Scientist: The target is an Arc family DNA-binding protein from Acetobacter: MSESDSQFRIRLPSPLKAKVEKSAADNGRSLNSEIVIRLAREPTDNGKLMDFLREEAAELEAQIPGIKWELDQAHKRLGEMITTLTETDQPVTDDKIALLQTQTRFYRARLEEAESRLRRIRRVIEE

The starting design is a 63-residue minibinder: VFFEEILRLAKRKSPREILKELLEEFEDNSPKPQDPDGRSDFFELEDVLFFLARVLVKIKARR

Modelled complex:
């Protein structure tokens, strides 16, 4: 039994966890061993970790405007549908409403996940 | 709670009128990235709009 080992819980951003899991598998090590080895390395290895996190944040920052644009387009279609319903006698089927709601909820979920992930990464970077 | 308030007001206004008013509020209050509380209310209003749209479709089908 290793009395010198201790446990703590941390949250890893999903992209970092996936990259560390891949590295651990490539090196034939457990996730825990891979993390311990990286943390025990020279201080310059911590700089590489921060550079990785900044790169992932930049990718999310680049993606989020496109997701917002898709959600905005879905909201515009929602407004057009409601205008059709309230201002005309043209039929709107329940299938059309369901399809639009599914599309809208898809982009809503993507936006919330992307922004939540970005917020978590920024918290780590800013310490 | 928000949905229940709308239904209470429905005794004074038709579903068409309520839906028009809520669409205007929805379009005026587009969420900003740095305002998560405002975003939550906005998505509740989004869900209400879809619900009321279905209600209005059912009302029109019965006529």
């Amino acid at each position: 039994m290793s009395e010198s080992d201790s446990q703590f819980r941390i949250r890893l951003p999903s992209p970092l966890k996936a990259k560390v899991e891949k590295s651990a598998a490539d090196n034939g090590r457990s996730l825990n061993s891979e993390i311990v080895i990286r943390l025990a390395r020279e201080p310059t290895d911590n700089g590489k970790l921060m550079d990785f996190l900044r790169e992932e944040a930049a990718e999310l920052e680049a993606q989020i405007p496109g997701i917002k644009w898709e959600l905005d387009q879905a909201h515009k279609r929602l407004g057009e549908m409601i205008t059709t319903l309230t201002e005309t006698d043209q039929p709107v089927t329940d299938d059309k409403i369901a399809l639009l709601q599914t599309q809208t909820r898809f982009y809503r979920a993507r936006l919330e996940e992307a922004e939540s992930r970005l917020r978590r990464i920024r918290r780590v970077i800013e310490e | 709670v928000f949905f229940e308030e709308i239904l209470r007001l429905a005794k004074r206004k038709s579903p068409r009128e309520i839906l028009k008013e809520l669409l205007e509020e929805f379009e005026d209050n587009s969420p900003k990235p740095q305002d998560p509380d405002g975003r939550s209310d906005f998505f509740e209003l989004e869900d209400v709009l879809f619900f009321l749209a279905r209600v209005l479709v059912k009302i029109k089908a019965r006529r």

Where do they meet?

Colleague: The binder's second and third helices lie against a mostly helical site. Target L78, I82, L85, I97 and L100 provide hydrophobic surface, bordered by polar D72, H75, T86, Q101 and R108. Residues numbered above 63 are always the target's. All structures and outcomes here come from prediction, not laboratory measurement.

Scientist: With the starting design as the current lead, what does L23V+F43L+D47F do?

Colleague: It is predicted to impair binding severely, leaving no reliable pose. In the current lead, L23 touches target G79 and I82, F43 lies against L71, R108 and E112, and D47 forms salt bridges with R105 and R108. Shrinking hydrophobic side chains and removing that charge could both hurt.

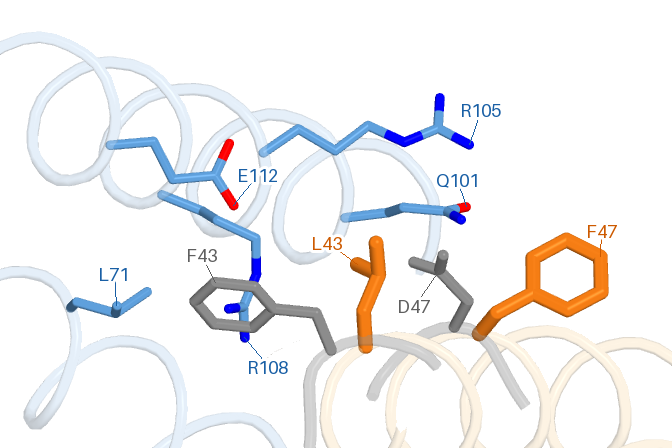
F43L and D47F near target L71, R105 and R108, with old side chains gray, new ones orange and target residues blue. Each close-up shows one of several predicted models, with close polar atoms joined by dashes; only those that persist from model to model count as bonds in the text.

Scientist: What about E46S+F50M+L56V?

Colleague: That mutant is computed to be unfavorable. M50 keeps the phenylalanine's partners, but short S46 loses the hydrogen bond to target H75 and the salt bridge to R108, while V56 scarcely reaches L85. Reduced reach may explain it.

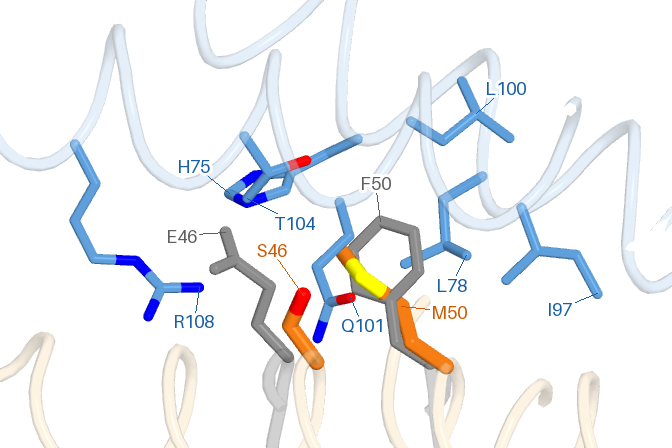
F50M and E46S with target H75, L78, T104 and R108.

Scientist: And A53Y+R54K?

Colleague: It is predicted to weaken binding sharply, and the binder's placement becomes uncertain. A53 sits near target M81, L85 and I97, where tyrosine may not fit. Lysine keeps R54's charge but might miss its hydrogen bond to Q101.

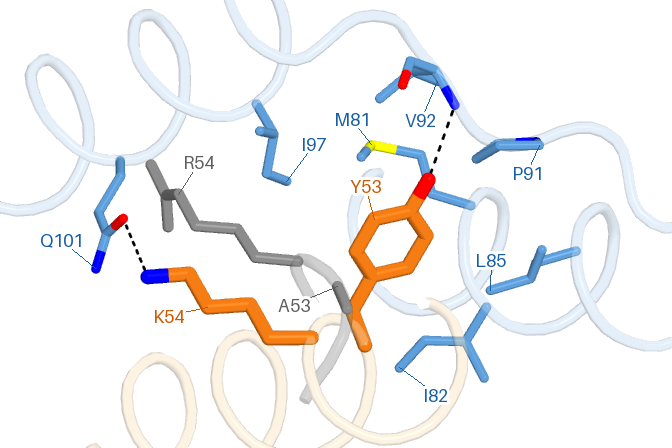
A53Y and R54K with target M81, L85, I97 and Q101.

Scientist: How does E27S+A53Y+V57F fare?

Colleague: It is computed to be highly unfavorable, with no dependable pose. E27 only grazes the target, but A53 and V57 both face L85 and I97, so aromatic rings there could crowd the interface. Y53 recurs, though never alone.

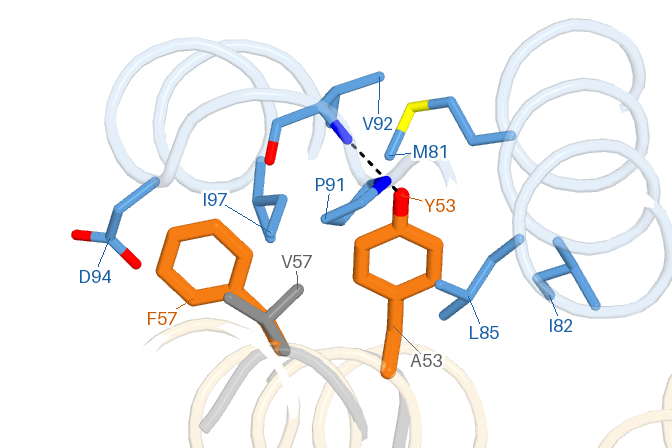
A53Y and V57F with target L85, V92 and I97.

Scientist: What happens with K20F+F26H+F42L?

Colleague: This is predicted to impair binding greatly, and no clear arrangement emerges. Phenylalanine cannot keep K20's salt bridge to target E87, and both F26 and F42 normally lie against H75, whose ring may favor their broad, nonpolar faces.

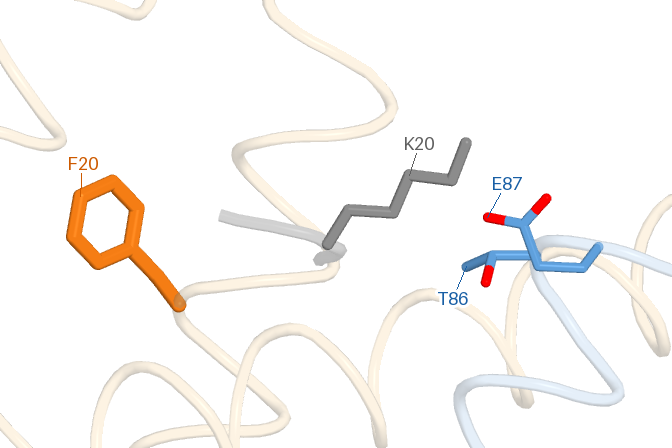
K20F, overlaid on the earlier pose, with target T86 and E87.

Scientist: And F26L+L56I?

Colleague: That is predicted to weaken binding substantially. L26 still meets target H75, and I56 still meets L85. Elsewhere, some contacts appear, while L19 and K20 leave T86 and R39 loses its salt bridge to E115. The binder may shift, but the local contacts don't explain so large a drop.

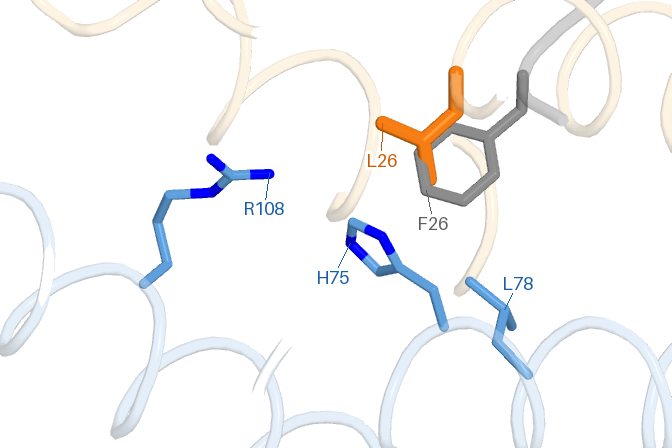
F26L with target H75, L78 and R108.

Scientist: What does L23F+P33Q+E46V give?

Colleague: It is predicted to improve binding and becomes the current lead. F23 covers target G79 and I82, where glycine's lack of a side chain plausibly leaves room for a ring. Q33 hydrogen-bonds to D72 and H75, which proline's side chain cannot do. V46 gives up glutamate's polar bonds for nonpolar contact with H75. No mutation can be credited separately.

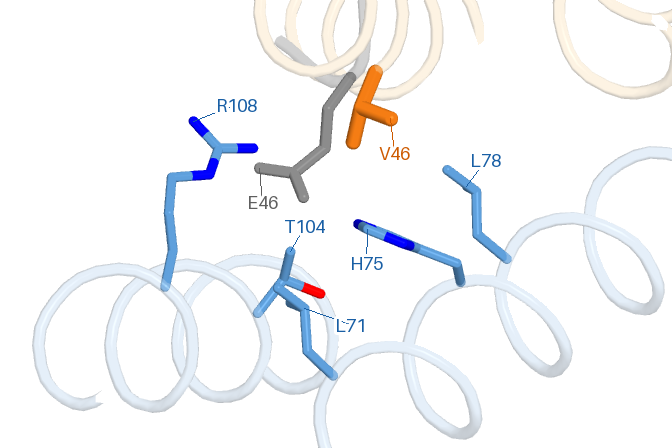
E46V with target H75, T104 and R108.

Scientist: On that background, what about F42L+F43K+D47N?

Colleague: It is computed to be strongly unfavorable, with no trustworthy pose. It removes the rings against target H75 and neutralizes R108's salt-bridge partner. K43 could also repel that arginine.

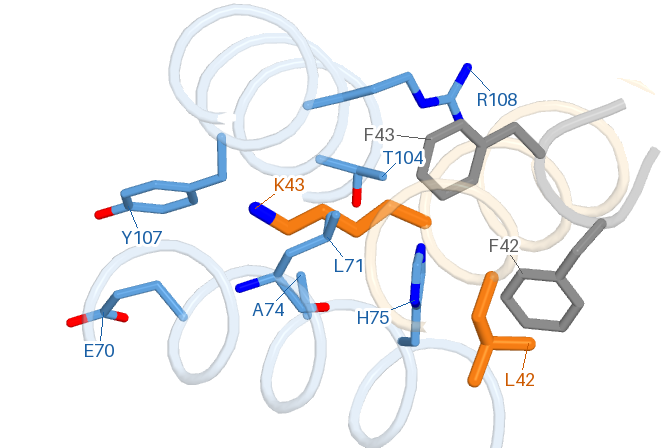
F43K and F42L, overlaid on the earlier pose, with target L71, H75 and R108.

Scientist: And F42Y+L49A?

Colleague: That mutant is predicted to impair binding heavily. Y42 only brushes target H75, and A49 loses leucine's contact with L78 and hardly reaches I82. A gap over this hydrophobic patch is a plausible cause, although the tyrosine may contribute.

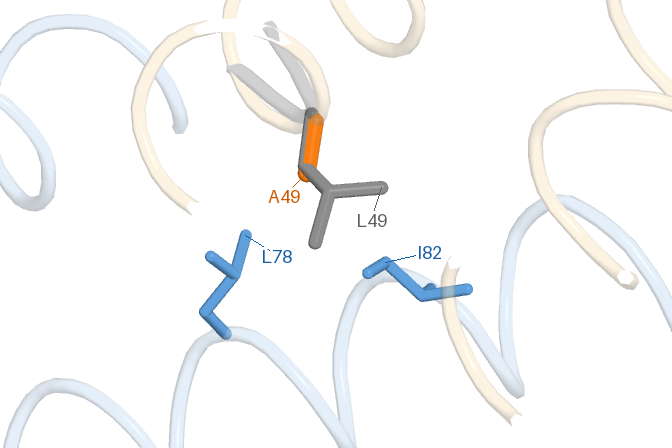
L49A with target L78 and I82.

Scientist: How about K20Y+V46E?

Colleague: It is predicted to weaken binding drastically, leaving the pose unresolved. Tyrosine removes K20's salt bridge to target E87, and glutamate replaces valine against H75. The starting design accommodates E46, so either Y20 or the changed surroundings may be responsible.

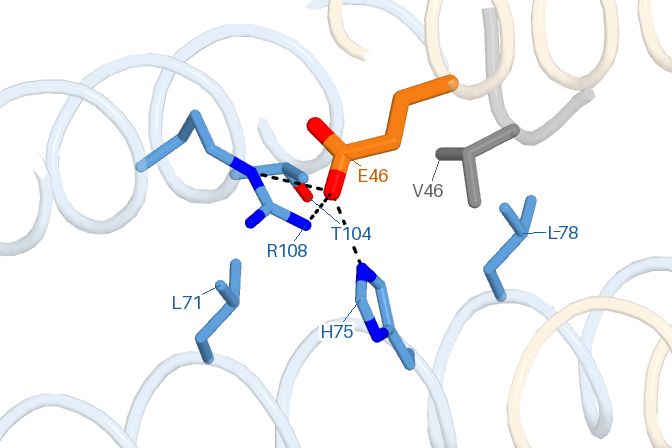
V46E with target H75, L78 and R108.

Scientist: What of R16K+A53E+L56I?

Colleague: It is computed to be very unfavorable, with no settled placement. R16 normally hydrogen-bonds to target T86's backbone, and L56 skims L85. A53 rests against I97, where burying a carboxylate would probably be costly.

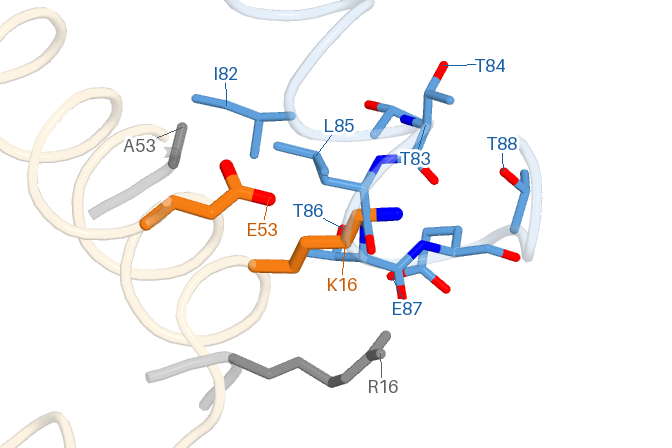
R16K and A53E, overlaid on the earlier pose, with target I82, L85 and T86.

Scientist: And K20R+D47E+A53P?

Colleague: This is predicted to impair binding profoundly, and the pose is unreliable. R20 and E47 retain the charges that pair with target E87 and R108, though with different reach. Proline may distort the third helix where it meets I97.

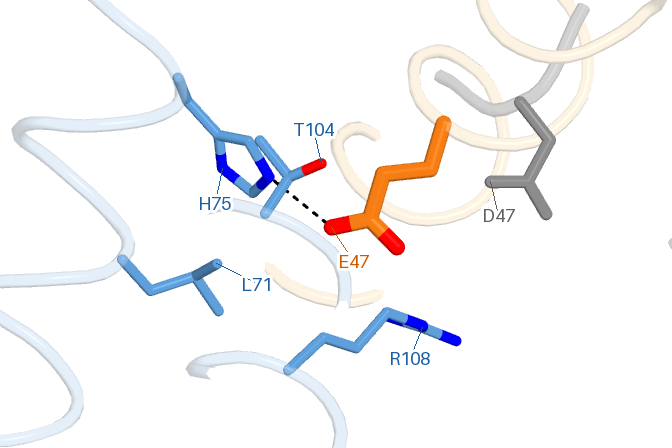
D47E with target T104 and R108.

Scientist: What does E27K+Q34Y do?

Colleague: It is predicted to strengthen binding, and both mutations join the current lead. Q34 only grazes target K68, whereas Y34 lies against K68 and D72 and hydrogen-bonds to D72. Tyrosine offers both a broad surface and a hydroxyl for this polar edge. Position 27 makes no stable contact either way, though its charge reversal could still matter.

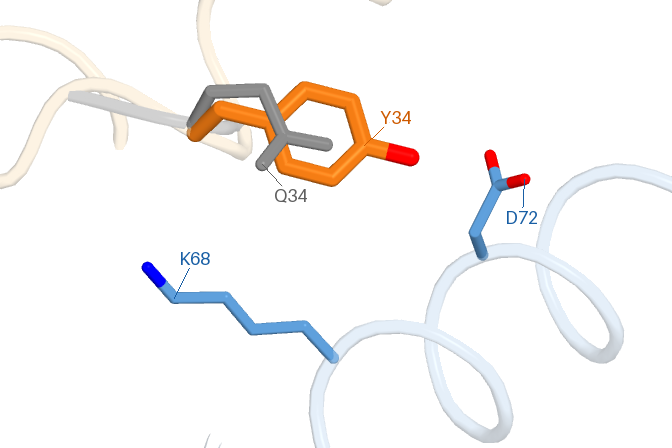
Q34Y with target K68 and D72.

Scientist: From there, what about F26I+F43Q+K58Y?

Colleague: It is computed to be markedly unfavorable, without a credible pose. F26 touches target H75, and F43 spans L71, H75 and R108, so the mutant probably loses useful aromatic surface. K58 has only marginal contact with D94 to lose.

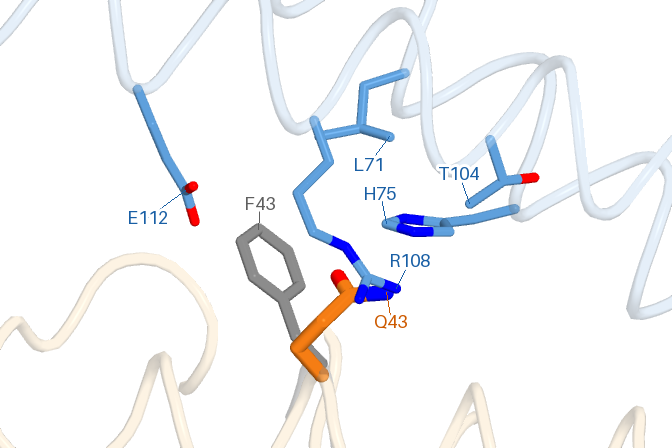
F43Q, overlaid on the earlier pose, with target L71, H75 and R108.

Scientist: And A53V+V57L?

Colleague: It is predicted to leave binding about the same, so the current lead stays. V53 adds target I82 and L85 to alanine's contact with I97, while L57 trades I97 for V92. Modest aliphatic growth seems tolerated here, but extra contacts need not bring a gain.

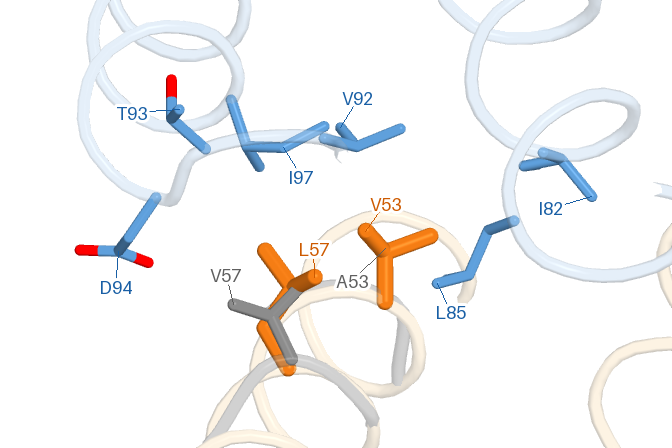
V57L and A53V with target I82, L85, V92 and I97.

Scientist: How does P31G+Q33A+F43Y compare?

Colleague: It is predicted to weaken binding. A33 loses the hydrogen bonds to target D72 and H75, and Y43 keeps R108 but exchanges L71 and H75 for E112. Position 31 has no lasting contact before or after. Poorer coverage of H75, which V46 also leaves, may be the cost.

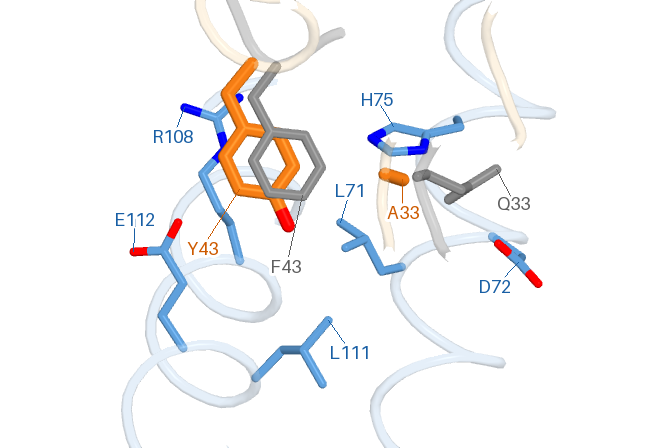
F43Y and Q33A with target L71, D72, H75 and E112.

Scientist: What about R16H+F50Y+R54I?

Colleague: That is computed to be deeply unfavorable, with no convincing pose. F50 nestles among target L78, I97, L100, Q101 and T104, where an added hydroxyl may be hard to bury. Isoleucine cannot supply R54's salt bridge to D94 or hydrogen bond to Q101, and H16 may miss T86.

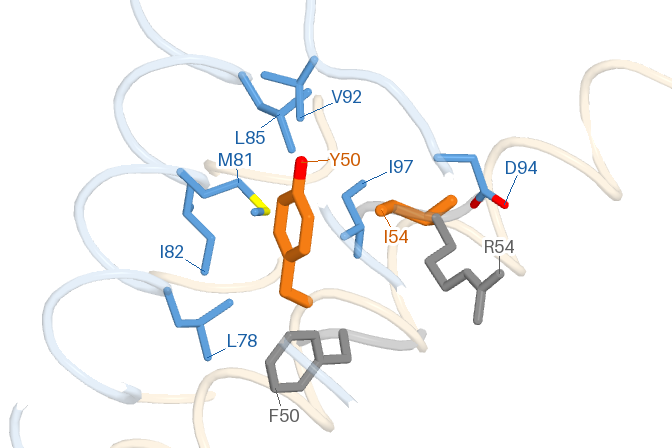
F50Y and R54I, overlaid on the earlier pose, with target L78, D94 and I97.

Scientist: And R16L+K58F+K60R?

Colleague: It is predicted to improve binding and becomes the current lead. L16 still touches target T86 but loses the backbone hydrogen bond, F58 makes no consistent contact, and R60 keeps lysine's bond to L85's backbone. These contacts don't explain the gain.

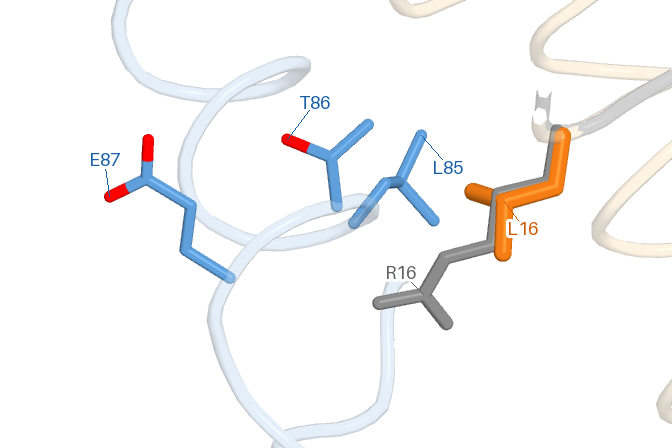
R16L with target L85, T86 and E87.

Scientist: Which design comes out best overall?

Colleague: The one carrying R16L+L23F+E27K+P33Q+Q34Y+E46V+K58F+K60R. It is predicted to bind far better than the start, with a confidently modelled interface: VFFEEILRLAKRKSPLEILKELFEEFKDNSPKQYDPDGRSDFFELVDVLFFLARVLVFIRARR

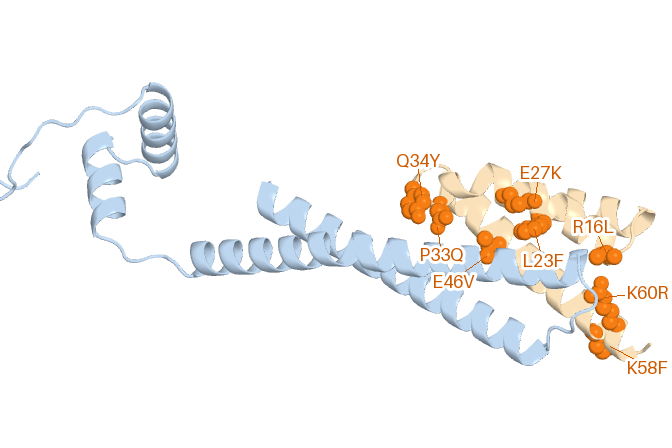
The final complex, with the target pale blue, the binder pale orange and side chains differing from the start as orange spheres.

Scientist: So what does this target want from a binder?

Colleague: The predictions favor a hydrophobic center, with binder L19, F23, L49 and F50 covering the target surface around L78, I82 and L100. Around target H75 they favor phenylalanines at 26, 42 and 43, alongside V46. Positions 53 and 57, near I97, suit small or moderate aliphatic side chains.

At the edges, they favor complementary polar groups: Q33 and Y34 hydrogen-bonding to target D72, D47 pairing with R108, R39 with E115, R54 reaching D94 and Q101, and R60 bonding to L85's backbone.

Because the mutations come in groups, individual roles remain inferences. Still, the predictions argue against shrinking L49, replacing the phenylalanines around H75, putting aromatics at 20, removing the charge at 47 or 54, and introducing a bulky ring, a charge or proline at 53.